User: How can a nanobody grip a site where charged side chains lie among hydrophobic ones? The target is the bacterial UPF0235 protein KKG35_11820.

Target sequence: MPYLSAGGDNAVLLEIYVQPKSSKNRVCGIHNRMLKIAITAPPVDGKANSQITAFLAKLFRVPKSAVTLVSGLQGRTKKVSVSGINLEQARAVLSTIL

Starting nanobody: QVQLAESGGGLVQPGGSLRLSCSASGGTFRIFAMGWYRQAPGKQRELVASIVDVGRTYTNYADSVKGRFTISRDNVEKRVYLEMNNLKPEDTAVYYCNALYQNDEYWGQGTQVTVSS

In silico complex, binder last:
Amino acid sequence: MPYLSAGGDNAVLLEIYVQPKSSKNRVCGIHNRMLKIAITAPPVDGKANSQITAFLAKLFRVPKSAVTLVSGLQGRTKKVSVSGINLEQARAVLSTIL
Amino acid sequence: QVQLAESGGGLVQPGGSLRLSCSASGGTFRIFAMGWYRQAPGKQRELVASIVDVGRTYTNYADSVKGRFTISRDNVEKRVYLEMNNLKPEDTAVYYCNALYQNDEYWGQGTQVTVSS
């Protein structure tokens, strides 16, 4: 999983590719070695970023505050930190979906 | 199609206890992630507790409920539980069961918990 790495003790880093203006929030698969995520929000200001953090928080069952955009605030390629989980848990969750 | 049904809500005095139950039906019970969320009047729905079974069992709790609430699941009976102890007025909310199954999210109808003198 090239898009998933350790983010320190009890945290992971995700490299994601965002598809905005979709009909549904979902994990779509792998795009260019990144986790492809569809969201319904348009690609304006913070709306897409807010939906991404909320979606990932639900996916990994962590509080919304545990999900932080590290880079790519304005682009479709984003790096995201998720605290409160380890690499083993994150791999297992994503393998169940993908 | 997965359907979730909550039970166990009610009126309780501060310091009291309740046990919420959520049953899952439809689909297979390879639902790896389940959780309890709550929504108080005028507030956004928030995670209370979660349980993820992916070879190991992982639990998570909101800071406001740590040490008072315990989430558990019974894979044989296809249920998830929330034991709530030392209840406070600020725990008053509608409590929702939530599940992730195959890239889809499912919600129960909710059960009211009211903590009041």
């Amino acid at each position: 999983m090239p898009y998933l790495s350790a983010g320190g003790d009890n945290a992971v880093l995700l490299e994601i590719y965002v598809q905005p203006k979709s009909s549904k929030n979902r994990v779509c698969g792998i795009h260019n070695r990144m986790l492809k995520i569809a969201i319904t929000a348009p690609p304006v200001d913070g709306k897409a970023n807010s939906q991404i953090t909320a979606f990932l928080a639900k996916l990994f069952r962590v509080p919304k505050s545990a999900v932080t955009l590290v880079s790519g605030l304005q682009g479709r390629t984003k790096k995201v930190s998720v605290s409160g989980i380890n690499l083993e848990q994150a791999r297992a969750v994503l393998s169940t979906i993908l | 199609q997965v359907q979730l049904a909550e039970s166990g809500g009610g009126l309780v005095q501060p310091g009291g206890s309740l046990r919420l139950s959520c049953s899952a039906s439809g689909g297979t019970f390879r639902i790896f992630a389940m959780g309890w969320y709550r929504q108080a009047p005028g507030k956004q729905r928030e995670l209370v507790a979660s349980i993820v079974d992916v070879g190991r069992t992982y639990t998570n709790y909101a800071d406001s409920v740590k040490g008072r609430f315990t989430i558990s699941r019974d894979n044989v009976e296809k249920r998830v539980y929330l034991e709530m102890n030392n209840l406070k007025p600020e725990d008053t909310a509608v409590y929702y069961c939530n599940a992730l199954y195959q890239n889809d999210e499912y919600w129960g109808q909710g059960t009211q918990v009211t903590v009041s003198s």

Model: It has to cover nonpolar surface while giving any charges it buries a polar partner. The site spans helices, a strand and loops, and the nanobody meets it with its three CDR loops and part of its framework. Every structure and binding effect described here is a prediction, not a measurement. Numbering is sequential along each chain, with no antibody scheme. The starting nanobody is the initial running best.

User: What do Val54Phe, Asn98Asp, Asn103Trp and Glu105Trp do together?

Model: Predicted binding is greatly reduced, and no reliable pose emerges. In the starting binder, Val54 rests on target Ala92, Asn98 hydrogen-bonds to target Arg61, Asn103 bonds to the backbone of target Val27, and Glu105 pairs with target Lys58. The added rings may crowd these spots, but no single substitution can be blamed.

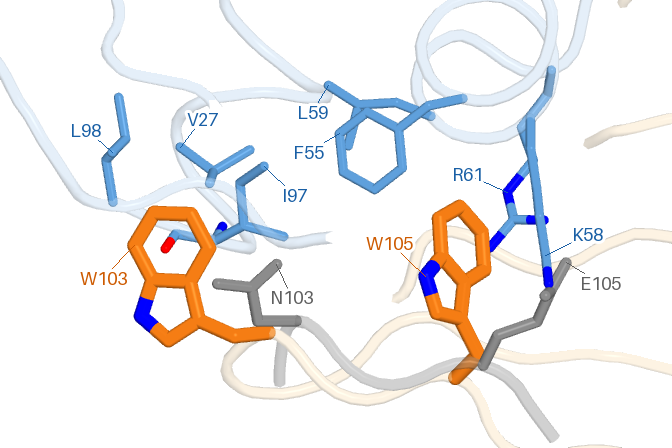
Asn103Trp and Glu105Trp near target Val27, Lys58 and Ile97, with old side chains gray, new ones orange and target residues blue. Dashes in these pictures mark polar contacts in a single prediction; the text counts only contacts that most of the models share.

User: And Val54Ile with Asn98Asp and Glu105Tyr?

Model: Predicted binding is essentially unchanged, so the running best stays. Binder Ile54 reaches target Glu88 as well as Ala92, and Asp98 forms a salt bridge with target Arg61. Tyr105 trades its predecessor's salt bridge for a hydrogen bond to the backbone of target Leu59. However, binder Ala33, Tyr37 and Val52 lose contacts with Arg61, so gains and losses may cancel.

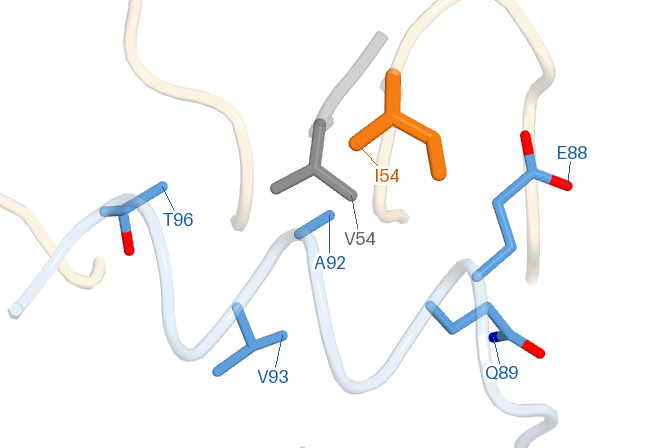
Val54Ile beside target Glu88 and Ala92.

User: What about phenylalanine in each CDR: Ala33Phe, Tyr58Phe and Leu100Phe?

Model: This variant scores far below the running best and has no dependable pose. Binder Ala33 and Leu100 both lie against target Arg61, where rings may not fit. Phe58 also lacks the hydroxyl that binder Tyr58 offers to target Glu88.

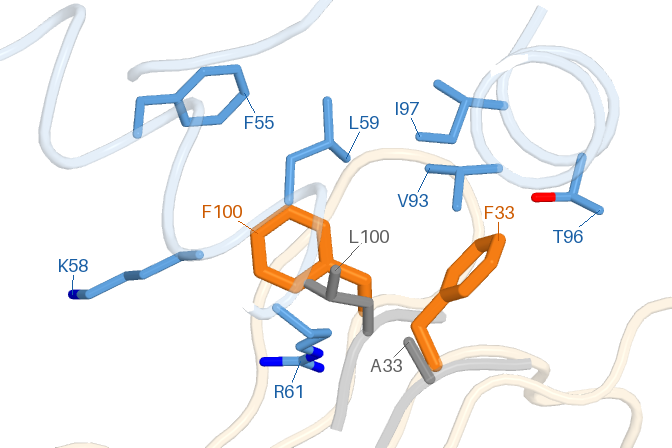
Leu100Phe and Ala33Phe around target Leu59 and Arg61.

User: How do Val54Trp, Arg56Asn, Asn98Tyr and Asn103Phe fare?

Model: The variant is much less likely to bind, by the model, which cannot place it with confidence. It removes the charge pairing binder Arg56 with target Glu88, and puts aromatics where smaller side chains met target Ala92, Arg61 and Val27. Their effects cannot be separated.

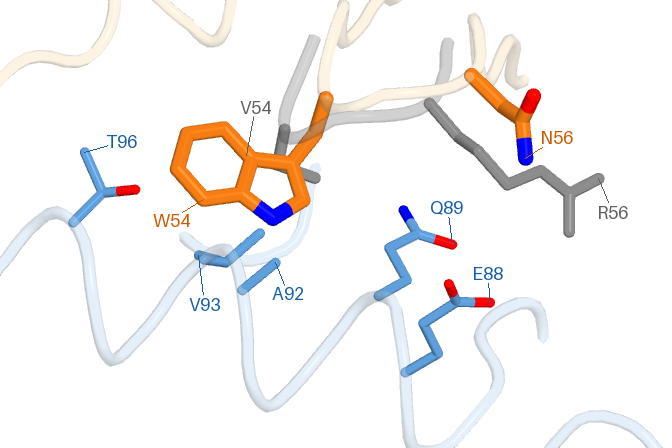
Val54Trp and Arg56Asn, laid onto the earlier pose, near target Glu88 and Ala92.

User: What does Ala33Lys do alone in CDR1?

Model: It sharply reduces predicted binding, leaving the pose uncertain. Binder Ala33 lies against target Arg61 and hydrogen-bonds to it through the backbone. Lysine would bring a long, positive side chain next to another positive charge, so repulsion and crowding are both plausible.

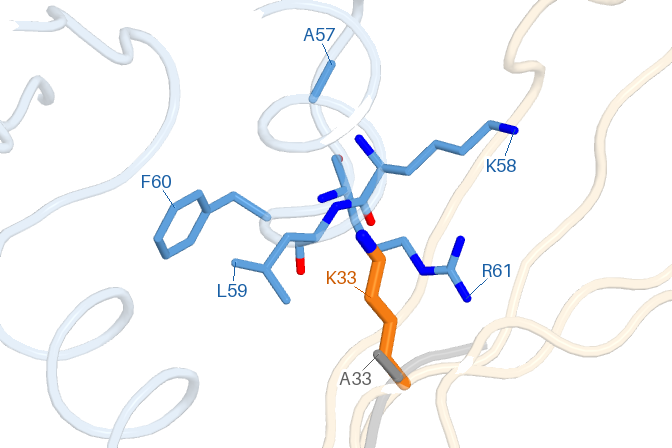
Ala33Lys, laid onto the earlier pose, near target Lys58 and Arg61.

User: And Leu100Asp in CDR3?

Model: That scores far below the running best, with no trustworthy pose. Binder Leu100 packs against target Leu59 and Arg61. An acid near arginine sounds attractive, but this spot probably needs nonpolar cover, and aspartate is costly to strip of water.

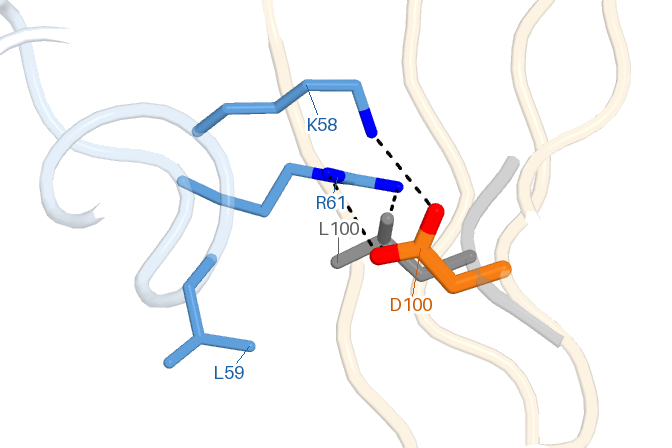
Leu100Asp near target Lys58, Leu59 and Arg61.

User: How about Gly35Asp, at the end of CDR1?

Model: Predicted binding is heavily reduced, and the model finds no convincing pose. Binder Gly35 only grazes target Arg61, so lost contacts explain little. Glycine may leave room that the arginine or neighbouring binder residues need.

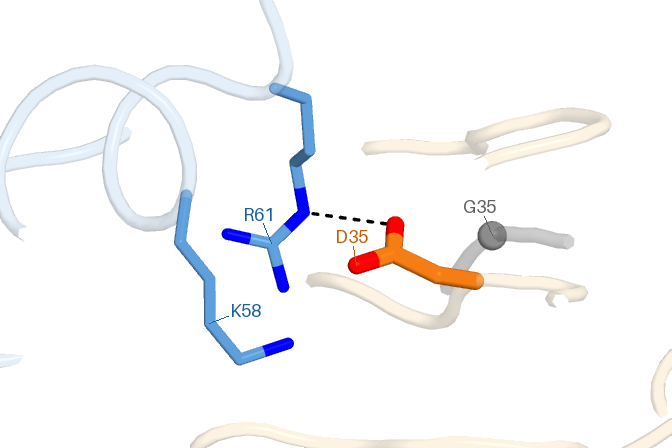
Gly35Asp near target Lys58 and Arg61.

User: What happens with Tyr58Leu in CDR2?

Model: By the model, the variant is far less likely to bind, and its placement is unresolved. Binder Tyr58 hydrogen-bonds to target Glu88 and lies against Gln89, both on a helix. Leucine has neither the hydroxyl nor the flat ring, and either loss could matter.

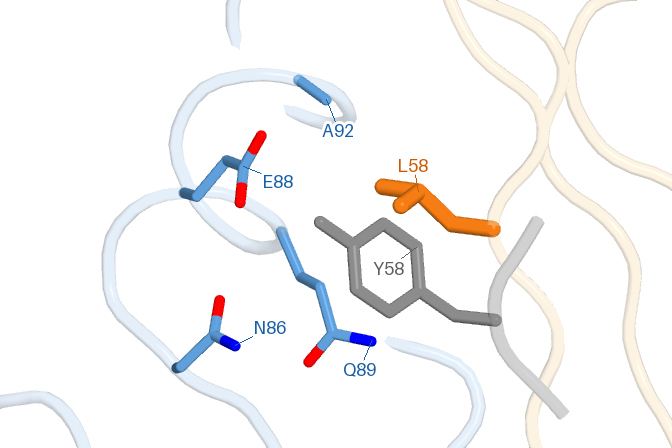
Tyr58Leu beside target Glu88 and Gln89.

User: And Ser50Asn, also in CDR2?

Model: It falls far below the running best in score and yields no firm pose. Binder Ser50 touches target Arg61 and hydrogen-bonds to its backbone. Asparagine is polar too, but may be too large for that position.

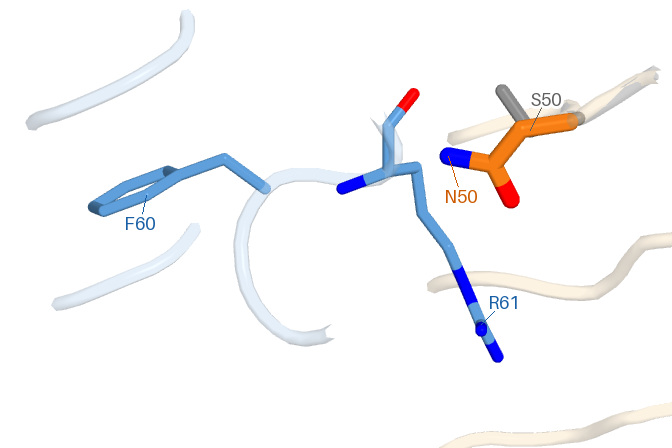
Ser50Asn, laid onto the earlier pose, beside target Phe60 and Arg61.

User: What of Tyr58His, Asn98Gln and Glu105Trp together?

Model: Predicted binding is strongly reduced, without a credible pose. The original binder residues make polar contacts with target Glu88, Arg61 and Lys58, respectively. Histidine and glutamine alter the reach of the bonding groups, and tryptophan removes a charge; any of these could contribute.

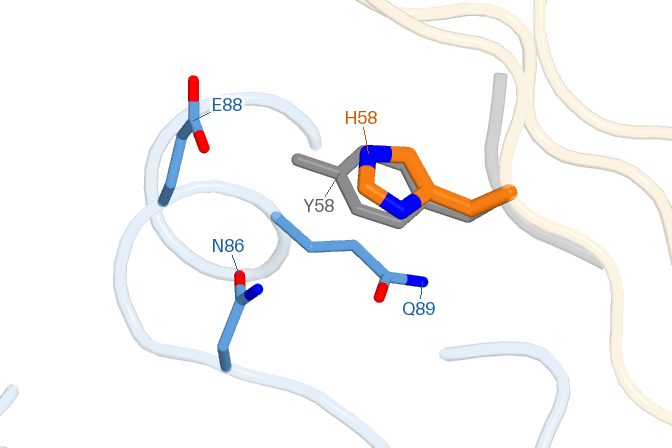
Tyr58His, laid onto the earlier pose, near target Glu88 and Gln89.

User: What does Phe32Ser do in CDR1?

Model: The variant scores below the running best, a plain drop rather than a large one, and its pose is doubtful. Binder Phe32 rests on target Thr96. Serine would cover less of that helix, and might also support its own loop less well.

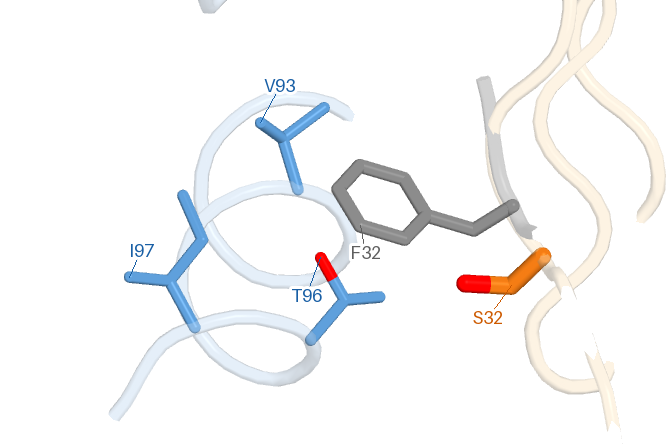
Phe32Ser near target Val93, Thr96 and Ile97.

User: How does the combination of Met34Val, Arg56Lys and Tyr101Trp fare?

Model: Predicted binding is improved, and this variant becomes the running best. Binder Lys56 keeps the salt bridge to target Glu88 and also packs against it, while binder Asn98 gains a backbone hydrogen bond to target Arg61. Val34 only brushes Arg61, as methionine did, and Trp101, like the tyrosine, has no lasting target contact. These modest shifts do not show which substitution helps.

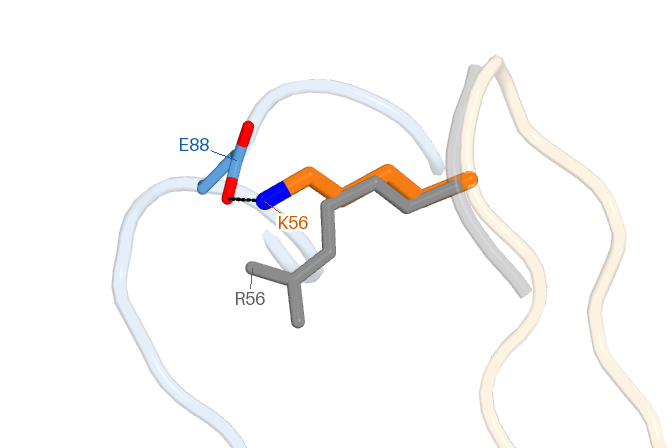
Arg56Lys beside target Glu88.

User: With those carried forward, what does Ala33Asn do?

Model: It scores far above the running best and takes its place. Binder Asn33 keeps the backbone hydrogen bond to target Arg61 and adds a side-chain bond. A compact, neutral amide can accept a hydrogen bond from arginine, which likely explains why it suits a position where lysine does not. Binder Val52 and Tyr58 also settle onto target Ala92, although binder Leu47 leaves target Val62 and Pro63, and Ser50 loses its bond to the Arg61 backbone.

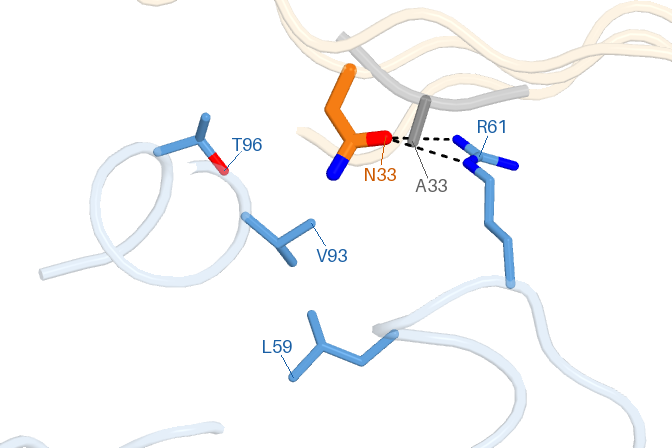
Ala33Asn near target Leu59 and Arg61.

User: What about Gly35Gln, Tyr58Val, Leu100Ala and Asn103Tyr?

Model: The variant is less likely to bind than the running best, by the model, and it docks differently. Binder Gln35 bonds to target Asn10, Ala100 moves from target Leu59 and Arg61 to Val62 and Pro63, and Tyr103 leaves target Arg26 and Val27 for Ala54, Lys58 and Lys64. Binder Val58 stays by target Glu88 and Gln89 but loses Ala92. With the whole pose shifted, these contacts say little about any one substitution.

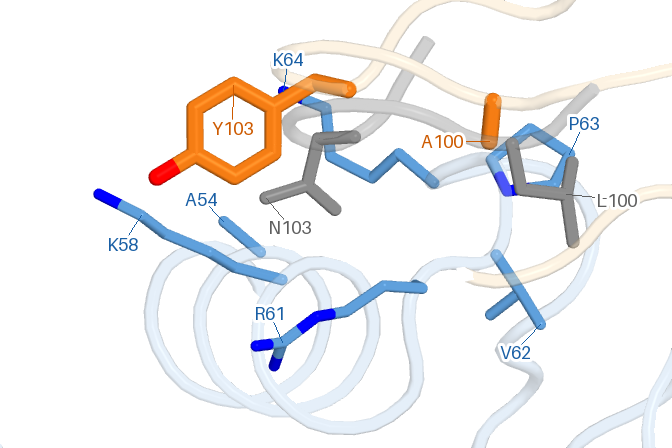
Asn103Tyr and Leu100Ala, with the old binder laid onto the new pose, near target Lys58, Val62, Pro63 and Lys64.

User: And Asn33Gly, Trp101Tyr and Asn103Ser?

Model: Predicted binding is much reduced. Binder Gly33 loses the hydrogen bonds to target Arg61, and Ser103 loses the bond to the backbone of target Val27, barely reaching that strand. Binder position 101 has no steady contact either way. Binder Ser50 and Asn60 regain contacts with Arg61, apparently too little to offset the shortened side chains.

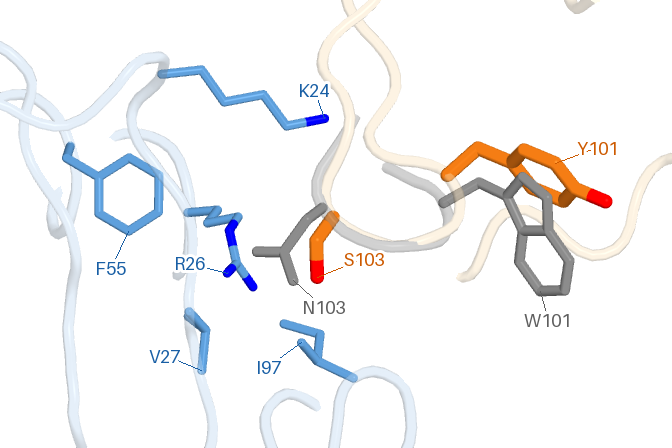
Asn103Ser and Trp101Tyr near target Arg26, Val27 and Ile97.

User: What comes of Asn33Gly, Lys56Tyr, Tyr58Phe and Glu105Tyr?

Model: They score far below the running best, with no settled pose. The binder gives up the amide that meets target Arg61 and the charges that pair with target Glu88 and Lys58. Both variants containing Gly33 fare badly, though neither isolates it.

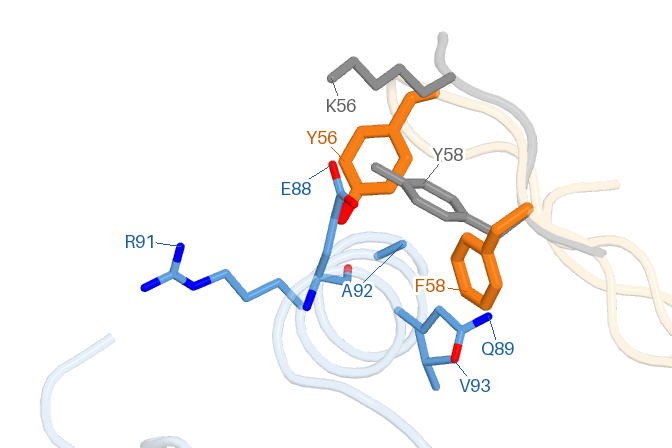
Tyr58Phe and Lys56Tyr, laid onto the earlier pose, near target Glu88, Gln89 and Ala92.

User: How about Gly35Arg, Tyr58Leu and Gln102Asn?

Model: The model makes this variant much less likely to bind and gives it no clear pose. Binder Arg35 would add bulk and positive charge near target Arg61, and Leu58 removes the ring lying on target Glu88, Gln89 and Ala92. Tyr58Leu is already damaging alone in the starting design. Binder Gln102 has no steady contact, and its replacement cannot be judged here.

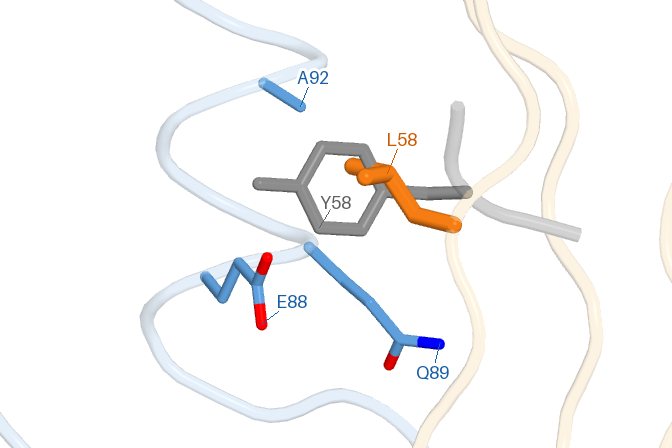
Tyr58Leu beside target Glu88, Gln89 and Ala92.

User: What does Asn33Leu do alone?

Model: Predicted binding is reduced, so asparagine stays. Binder Leu33 keeps the backbone hydrogen bond to target Arg61 and packs against target Val93, but loses the side-chain bond. Since the two residues are similar in size, the amide's polarity appears to be worth more than the added hydrophobic contact.

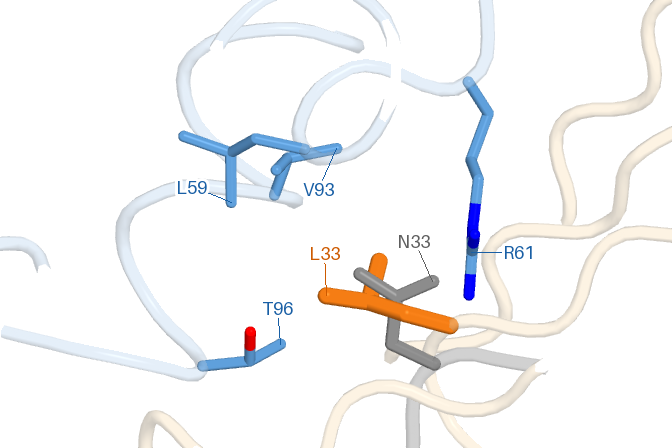
Asn33Leu near target Arg61 and Val93.

User: And Ile31Asn, Asp53Ser, Gln102Asn and Asn103Asp?

Model: This variant scores above the running best and replaces it. The CDR3 contacts shift along by a residue. Binder Asn102 takes over from position 103, bonding to the backbone of target Val27 and packing on Arg26, Val27 and Ile97. Binder Asp103 takes the salt bridge to target Lys24 from Asp104. Binder Asn31 just brushes target Thr96, Ser53 has no steady contact, and Thr59 gains a backbone hydrogen bond to target Gln89. The CDR3 rearrangement may drive the gain, but no substitution is isolated.

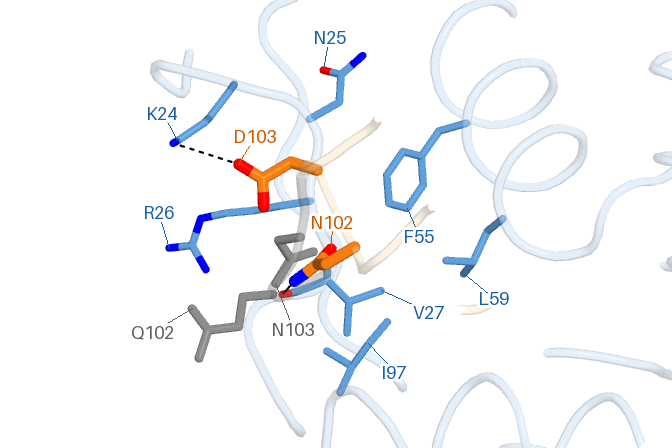
Asn103Asp and Gln102Asn near target Lys24, Arg26, Val27 and Ile97.

User: Which design is best overall?

Model: That one, which scores far above the start and has a confident predicted interface. It carries Ile31Asn, Ala33Asn, Met34Val, Asp53Ser, Arg56Lys, Tyr101Trp, Gln102Asn and Asn103Asp.

Final nanobody: QVQLAESGGGLVQPGGSLRLSCSASGGTFRNFNVGWYRQAPGKQRELVASIVSVGKTYTNYADSVKGRFTISRDNVEKRVYLEMNNLKPEDTAVYYCNALWNDDEYWGQGTQVTVSS

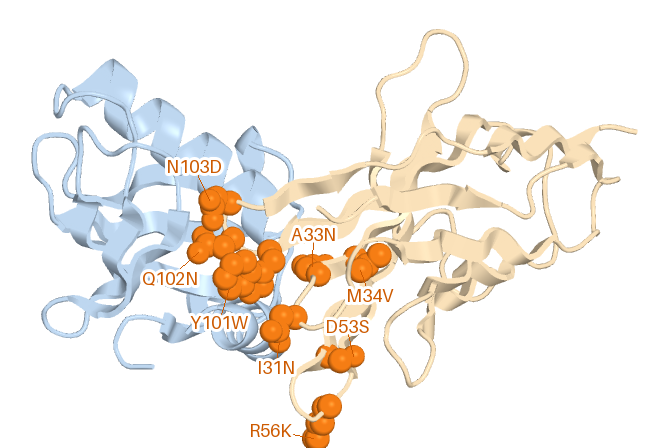
The whole final complex, with the target pale blue, the binder pale orange and side chains that differ from the start as orange spheres.

User: So what does this target want from a binder?

Model: The predictions favor neutral hydrogen-bonding partners around Arg61, which sits in a target loop. Binder Asn33, Tyr37 and Asn98 supply them, with Leu47 and Leu100 packed alongside. Asn33 has the clearest support, since it gives a large predicted gain on its own.

On the target's helices, they favor nonpolar and aromatic cover: binder Leu100 on target Leu59, Val54 and Tyr58 on target Ala92, and Trp101, which in the final model lies on target Thr96 and Ile97. They also favor a short amide at binder 102 for the backbone of target Val27, and acids at binder 103 and 105 for target Lys24 and Lys58. These rest on weaker evidence, and the acid at 105 is replaced in one combination without predicted loss.

The predictions argue against lysine or leucine at binder 33, aspartate at 35 or 100, asparagine at 50, leucine at 58 and serine at 32. They also discourage adding several aromatic rings at once. Near target Arg61, they favor a close fit over extra bulk, and even an opposite charge offers no assured gain.